A minibinder against a single-stranded DNA-binding protein

A tyrosine projects from a helix of the Peptostreptococcaceae single-stranded DNA-binding protein, beside a strand of mostly nonpolar residues flanked by arginine and lysine. This surface was the site for an 80-residue minibinder. All structures and binding outcomes described here were computed, and none was measured in an experiment.

Target: MNNVCLVGRLTKDPEFKYIPKSGTPVATFTIAIDRDYVNKEGQKETDFIPVEVMGKSAEYCASYITKGRLVALKGEIRVDSYTDKKTEEKKDIYESSYKDGNVFRK

Starting binder: GPPYPDLAPALESRRSKDGSREYIGEAVFDPNTDRVVLKVFDEDFNVLEEGTMDDLTEENVQEAFDILDELFDEAEEAAQ

The two are predicted to dock like this:
Amino acid sequence: MNNVCLVGRLTKDPEFKYIPKSGTPVATFTIAIDRDYVNKEGQKETDFIPVEVMGKSAEYCASYITKGRLVALKGEIRVDSYTDKKTEEKKDIYESSYKDGNVFRK
Amino acid sequence: GPPYPDLAPALESRRSKDGSREYIGEAVFDPNTDRVVLKVFDEDFNVLEEGTMDDLTEENVQEAFDILDELFDEAEEAAQ
């Protein structure tokens, strides 16, 4: 099971595009997530989590959420196994158990 | 402290079992009723299912997604 729930603020407006072959909409953005505590050095640490959304939900994101908006997202963690350990998180879960990381359309 | 008063929206989507449809789920605080309204939309943004909960907080965000999952199931059943 690969499920993650995130609460954070957009650092920029979503970037939006269509995949040329399929026409699938894609939105990408980053959310900033503050940790719950201030360390002894007086700093509040922030994690920056990239998010990729595909399909009609990408159109929703591009139309309705903007920089600074606080959102809660349910998705899954994706890691590119062929590059330097990138972590991408999908905003939503709209894929069945047939999906794998690089053959989503097949 | 208070719940997430500016949290909007909580978002999830689901693809139908046969892959032909996408459902979009949102949970948004409604200040007119002081409740969170949860909705599931089709691809044309018609509301298919709706629910409510008291508040949306960091502690209960998972409850919002659990309710959305139930609403997704109801939407898919109605489409049978």
């Amino acid at each position: 099971m690969n499920n993650v729930c995130l609460v954070g603020r957009l650092t920029k407006d979503p970037e939006f595009k269509y995949i040329p072959k399929s026409g699938t909409p894609v939105a990408t953005f980053t959310i900033a997530i503050d940790r719950d505590y201030v360390n002894k050095e007086g700093q509040k640490e922030t994690d920056f989590i990239p998010v990729e959304v595909m399909g009609k939900s990408a159109e929703y994101c591009a139309s309705y959420i903007t920089k600074g908006r606080l959102v809660a997202l349910k998705g899954e963690i994706r890691v590119d196994s062929y590059t330097d350990k990138k972590t991408e998180e999908k905003k939503d879960i709209y894929e069945s158990s047939y999906k794998d990381g690089n053959v989503f359309r097949k | 402290g208070p719940p997430y008063p500016d949290l909007a929206p909580a978002l999830e989507s689901r693809r139908s079992k046969d892959g032909s449809r996408e459902y979009i789920g949102e949970a948004v605080f409604d200040p007119n009723t002081d409740r969170v309204v949860l909705k599931v939309f089709d691809e044309d943004f018609n509301v298919l299912e709706e629910g409510t909960m008291d508040d949306l907080t960091e502690e209960n965000v998972q409850e919002a997604f659990d309710i959305l999952d139930e609403l997704f199931d109801e939407a898919e059943e109605a489409a049978q």

At the start, the binder's first strand and preceding loop ran along target residues L70 to K74. Its second strand met target K56, S57 and Y60, and its helix covered target C5 and V7. Each variant was made from the running best and compared with it. Mutated residues always belong to the binder.

Variant 1. L11→F + S13→D changed the first strand, where L11 packed against target Y60 and L73 and S13 only grazed target S57. Computed binding went down sharply. No reliable pose emerged, and the effects of the bulkier ring and the added charge could not be separated.

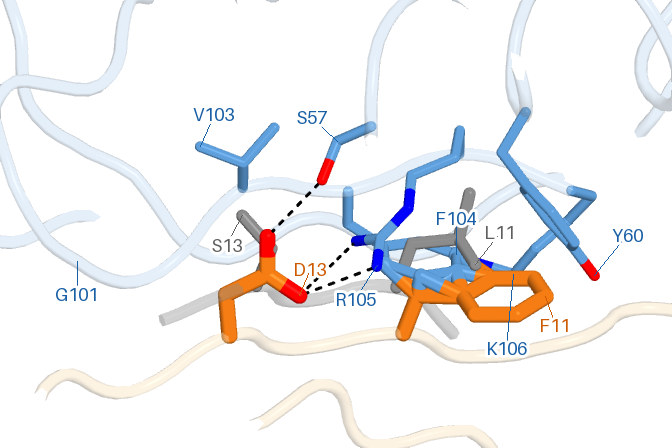
L11→F + S13→D near target S57 and Y60, with old side chains gray, new ones orange and target residues blue. Throughout, dashed lines are the polar contacts of just the one model drawn; the text counts only contacts that most of the models share.

Variant 2. D6→N removed the charge from a loop residue that formed a salt bridge with target R9. The variant was inferior by the score, and the model could not place it with confidence. The starting design may have relied on that charge pair to settle its loop.

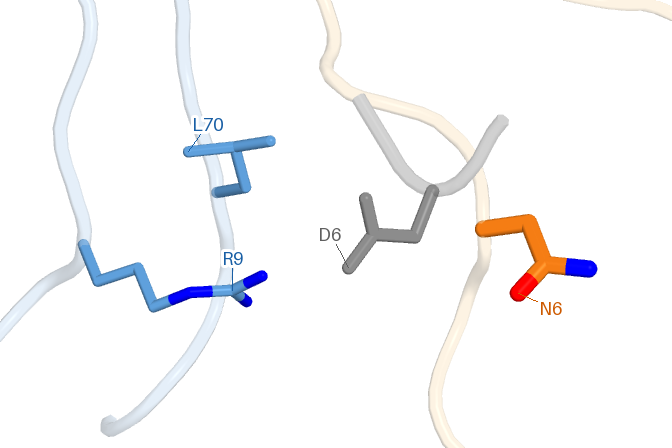
D6→N beside target R9 and L70.

Variant 3. E26→Y replaced a second-strand glutamate hydrogen-bonded to target Y60. This was expected to hurt considerably. Without a dependable pose the cause was uncertain, though a large ring might be unable to accept the hydrogen bond where the carboxylate had.

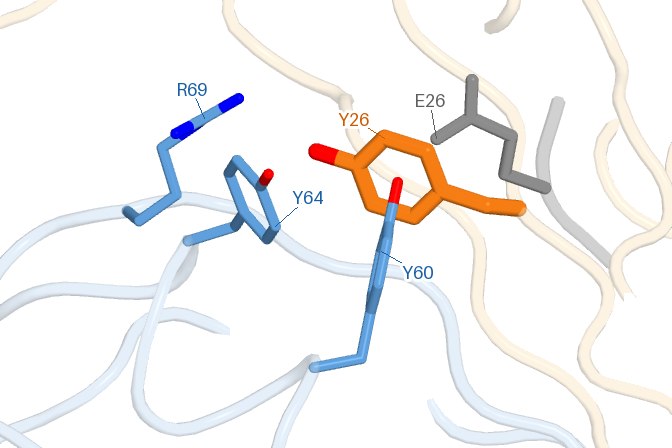
E26→Y with target Y60, Y64 and R69.

Variant 4. D6→N + K17→E altered the partner of target R9 together with a loop lysine that had no lasting target contact. Computed binding fell, again with no trustworthy pose. Since D6→N alone had done much the same, little could be inferred about K17→E.

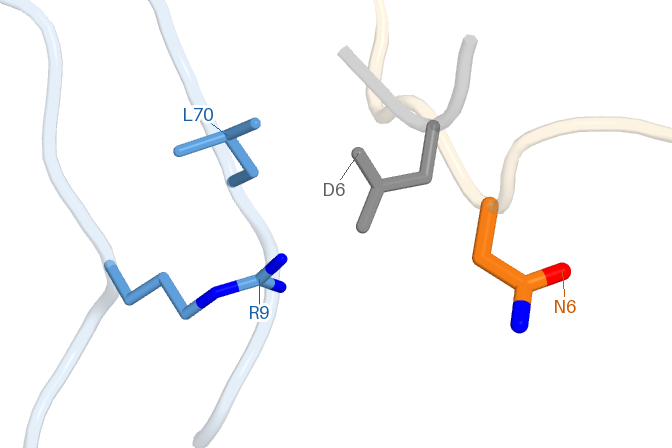
D6→N near target R9 and L70, with the variant laid onto the earlier pose.

Variant 5. P9→L replaced a first-strand proline that rested on target I65 and made a backbone hydrogen bond with target A72. The modelled interface improved, and this became the running best. In a shifted pose, L9 kept the backbone bond and packed against target R69 and V71. Leucine probably suited this nonpolar stretch, and it also supplied the backbone NH that proline lacks.

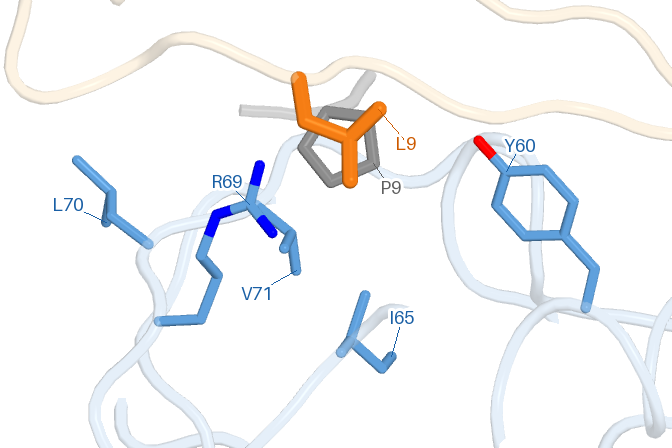
P9→L among target Y60, I65, R69, L70 and V71.

Variant 6. E22→D shortened a second-strand residue that lay against target K56 and hydrogen-bonded to S57 and to the backbone of both. The mutation was expected to reduce affinity. The pose moved, leaving D22 only brushing target D100. The charge was unchanged, so the missing reach was the likely problem.

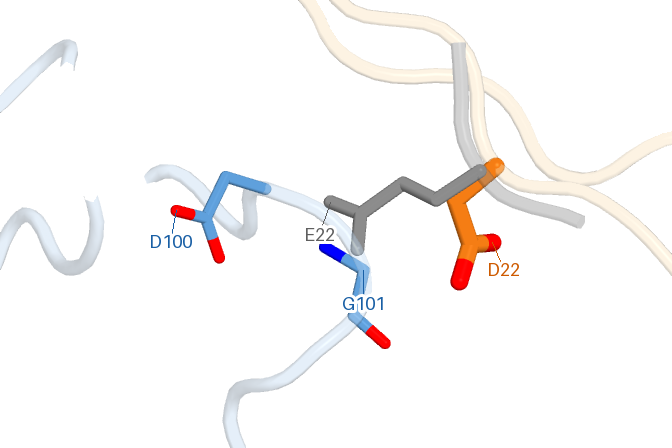
E22→D near target D100 and G101, with the old binder laid onto the new pose.

Variant 7. A8→I enlarged a loop alanine that had no steady target contact in the running best. Computed binding rose substantially, and the mutation was carried forward. I8 packed against target L70 and A72, while a shift in pose let binder L9 pair its backbone with target L70. The branched side chain apparently covered a nonpolar patch beyond alanine's reach.

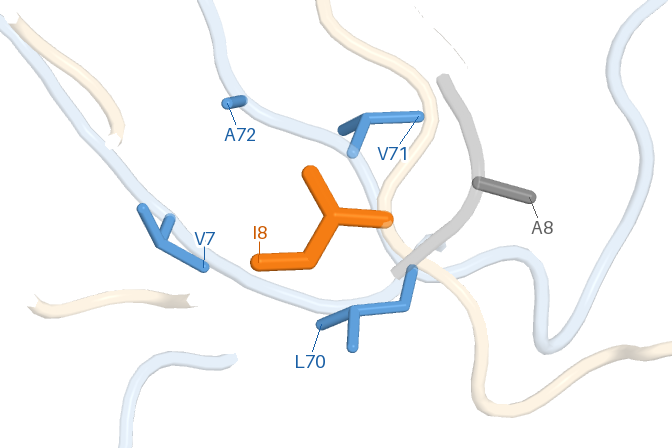
A8→I with target V7, L70, V71 and A72.

Variant 8. L11→Y put an aromatic ring in place of the leucine that contacted target Y60, L73 and Y98. The modelled interface deteriorated. Y11 hydrogen-bonded to target S57 and reached C61, but lost the packing on Y98 and the backbone pairing with K74. The ring may have been too bulky to fit without disturbing the strand.

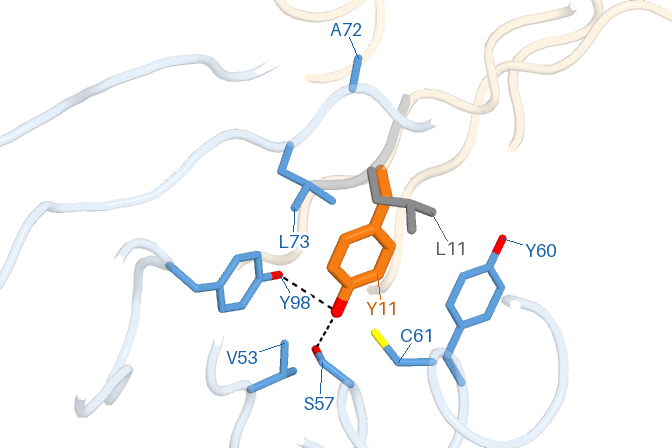
L11→Y among target S57, Y60, C61, L73 and Y98.

Variant 9. S13→G removed a first-strand side chain from a residue now hydrogen-bonded to target S57. A large loss of affinity was predicted. G13 held no steady contact, the pose changed, and binder I8 came away from target L70 and A72. Both the lost bond and glycine's flexibility could have loosened the strand.

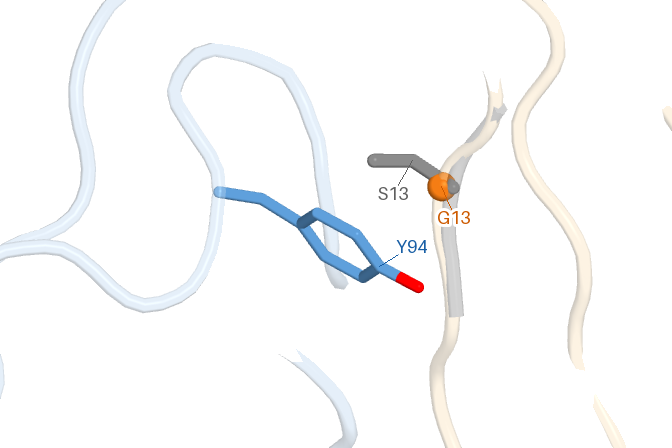
S13→G near target Y94, with the old binder laid onto the new pose.

Variant 10. R14→K exchanged basic residues at a first-strand position that only skimmed target D100. By the score, the variant was far inferior. K14 found no stable partner, and binder I8 lost target A72 as the pose shifted. The old arginine's marginal contact did not explain so large an effect.

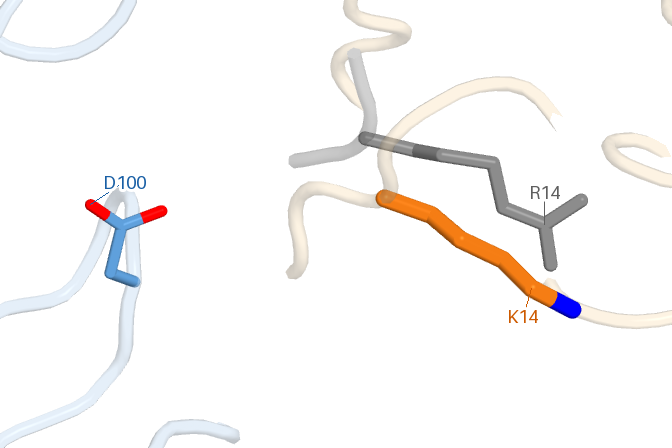
R14→K near target D100.

Variant 11. I8→D + G25→F replaced the isoleucine on target L70 and A72 and a second-strand glycine with no regular target contact. Computed binding dropped steeply. D8 formed a salt bridge with target R69 in an altered pose, but binder D6 lost its bridge to target R9, and F25 gained no partner. Giving up nonpolar packing was a plausible cause, although the phenylalanine could also have strained the binder's fold.

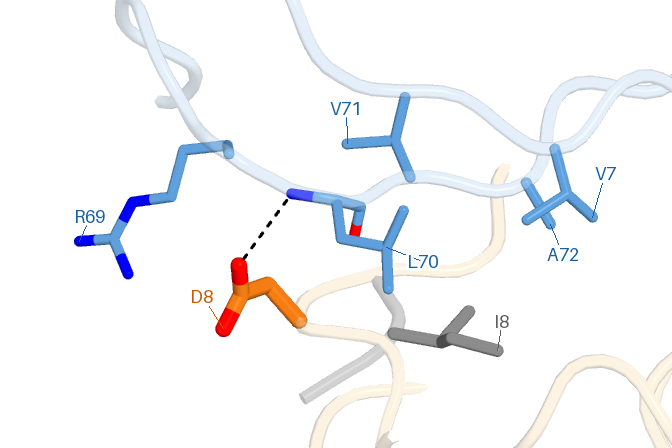
I8→D with target V7, R69, L70, V71 and A72.

Variant 12. E12→Y + E43→D changed a strand glutamate salt-bridged to target K74 and a loop glutamate lying against target K56. The pair was expected to hurt. Y12 still packed on K74 but could not pair with its charge, and D43 hardly reached K56. Either weakened lysine contact could have been responsible.

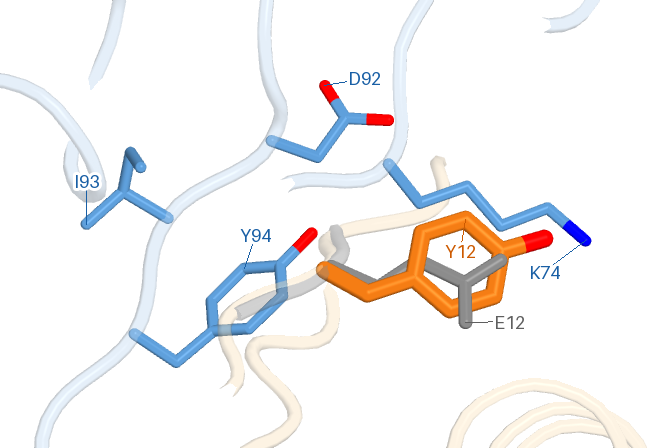
E12→Y near target K74, D92, I93 and Y94, with the old binder laid onto the new pose.

Variant 13. F65→Q made a helix position polar where phenylalanine had covered target C5, A72, L73 and K74. Predicted affinity fell markedly, and no convincing pose remained. Glutamine was probably a poor substitute for a broad nonpolar ring on this surface.

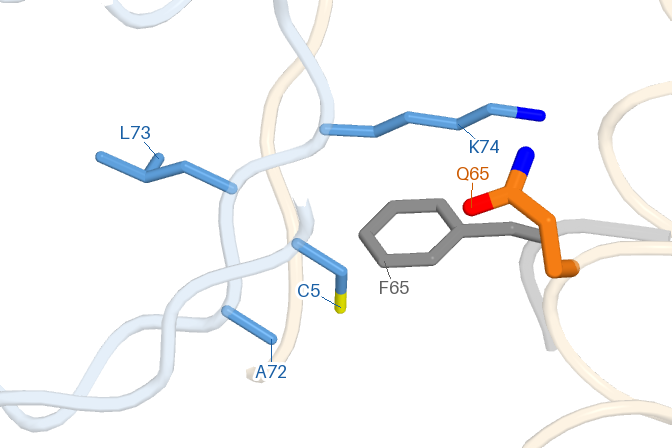
F65→Q against target C5, A72, L73 and K74, with the variant laid onto the earlier pose.

Variant 14. P5→E + F41→L replaced a loop proline whose backbone hydrogen-bonded to target R9 and a third-strand phenylalanine with no steady target contact. The combination was expected to enhance affinity and became the running best. E5 added backbone bonds to target R69 and L70, L41 packed on target Y60, and binder F45 reached target E59 and Y64. A freer loop or a closer fit around the helix might have helped, but neither mutation was tried alone.

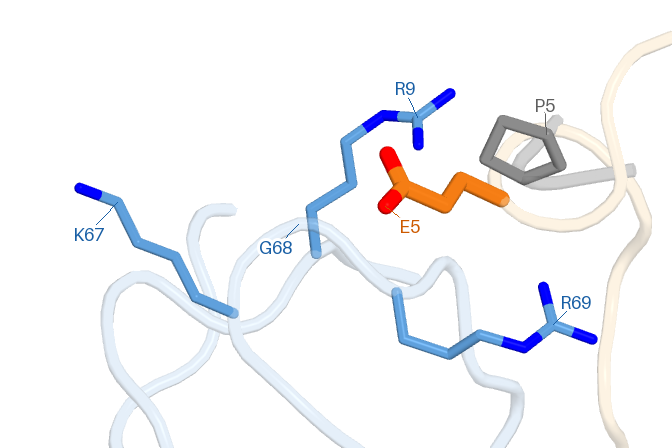
P5→E near target R9, K67, G68 and R69.

Variant 15. I8→V trimmed a carbon from the side chain resting on target L70 and A72. Computed binding went far down. V8 scarcely met target R69 and L70, and binder Y4 and E5 lost backbone bonds to the target's arginines. Binder L7 moved onto the target strand, but valine seemed too short to hold the loop in place.

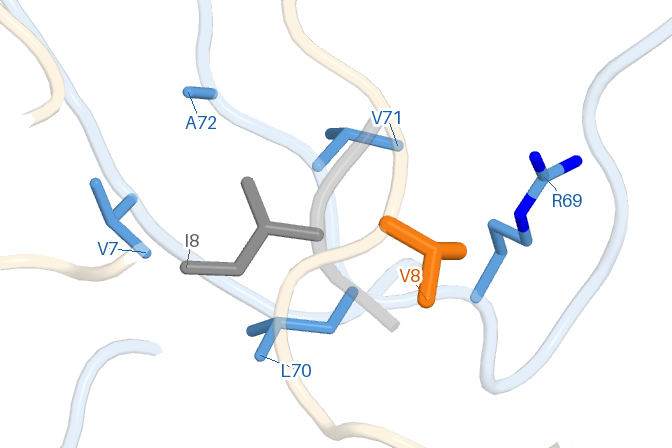
I8→V with target V7, R69, L70, V71 and A72.

Variant 16. D6→N removed the salt bridge to target R9, this time in the remodelled loop. Computed binding was essentially unchanged, and the running best was retained. N6 hydrogen-bonded to R9. The contacts gained since variants 2 and 4 may have made the charge dispensable.

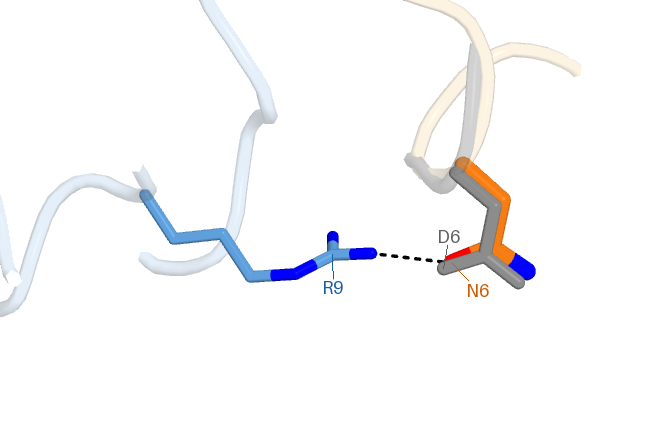
D6→N beside target R9.

The best design overall was variant 14, carrying P5→E + A8→I + P9→L + F41→L. It was far superior to the start by the score, with a confidently modelled interface.

Final binder: GPPYEDLILALESRRSKDGSREYIGEAVFDPNTDRVVLKVLDEDFNVLEEGTMDDLTEENVQEAFDILDELFDEAEEAAQ

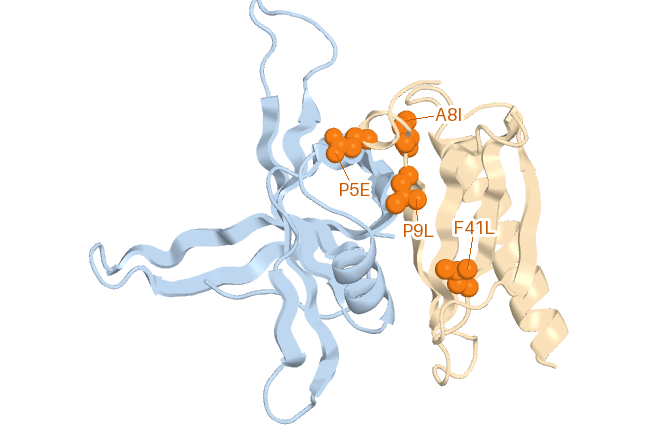
The final complex, with the target pale blue, the binder pale orange and side chains that differ from the start as orange spheres.

The predictions favored a binder that paired its backbone with target L70, A72 and K74 and secured that pairing with well-fitted nonpolar side chains. These were isoleucine at binder position 8, leucine at 9 and 11, and phenylalanine at 65. Around the target helix, they favored glutamate at binder position 22 for K56 and S57, and at 26 for Y60. Binder E12 and D69 supplied opposite charges for target K74, although neither was tested alone.

Changes to avoid, by the same predictions, were shorter side chains at binder positions 8 and 22, aromatic rings at 11 and 26, glutamine at 65, glycine at 13 and, for unclear reasons, lysine at 14. Target R9 accepted a neutral hydrogen-bonding partner only in the final design, so that tolerance appeared to depend on the surrounding interface.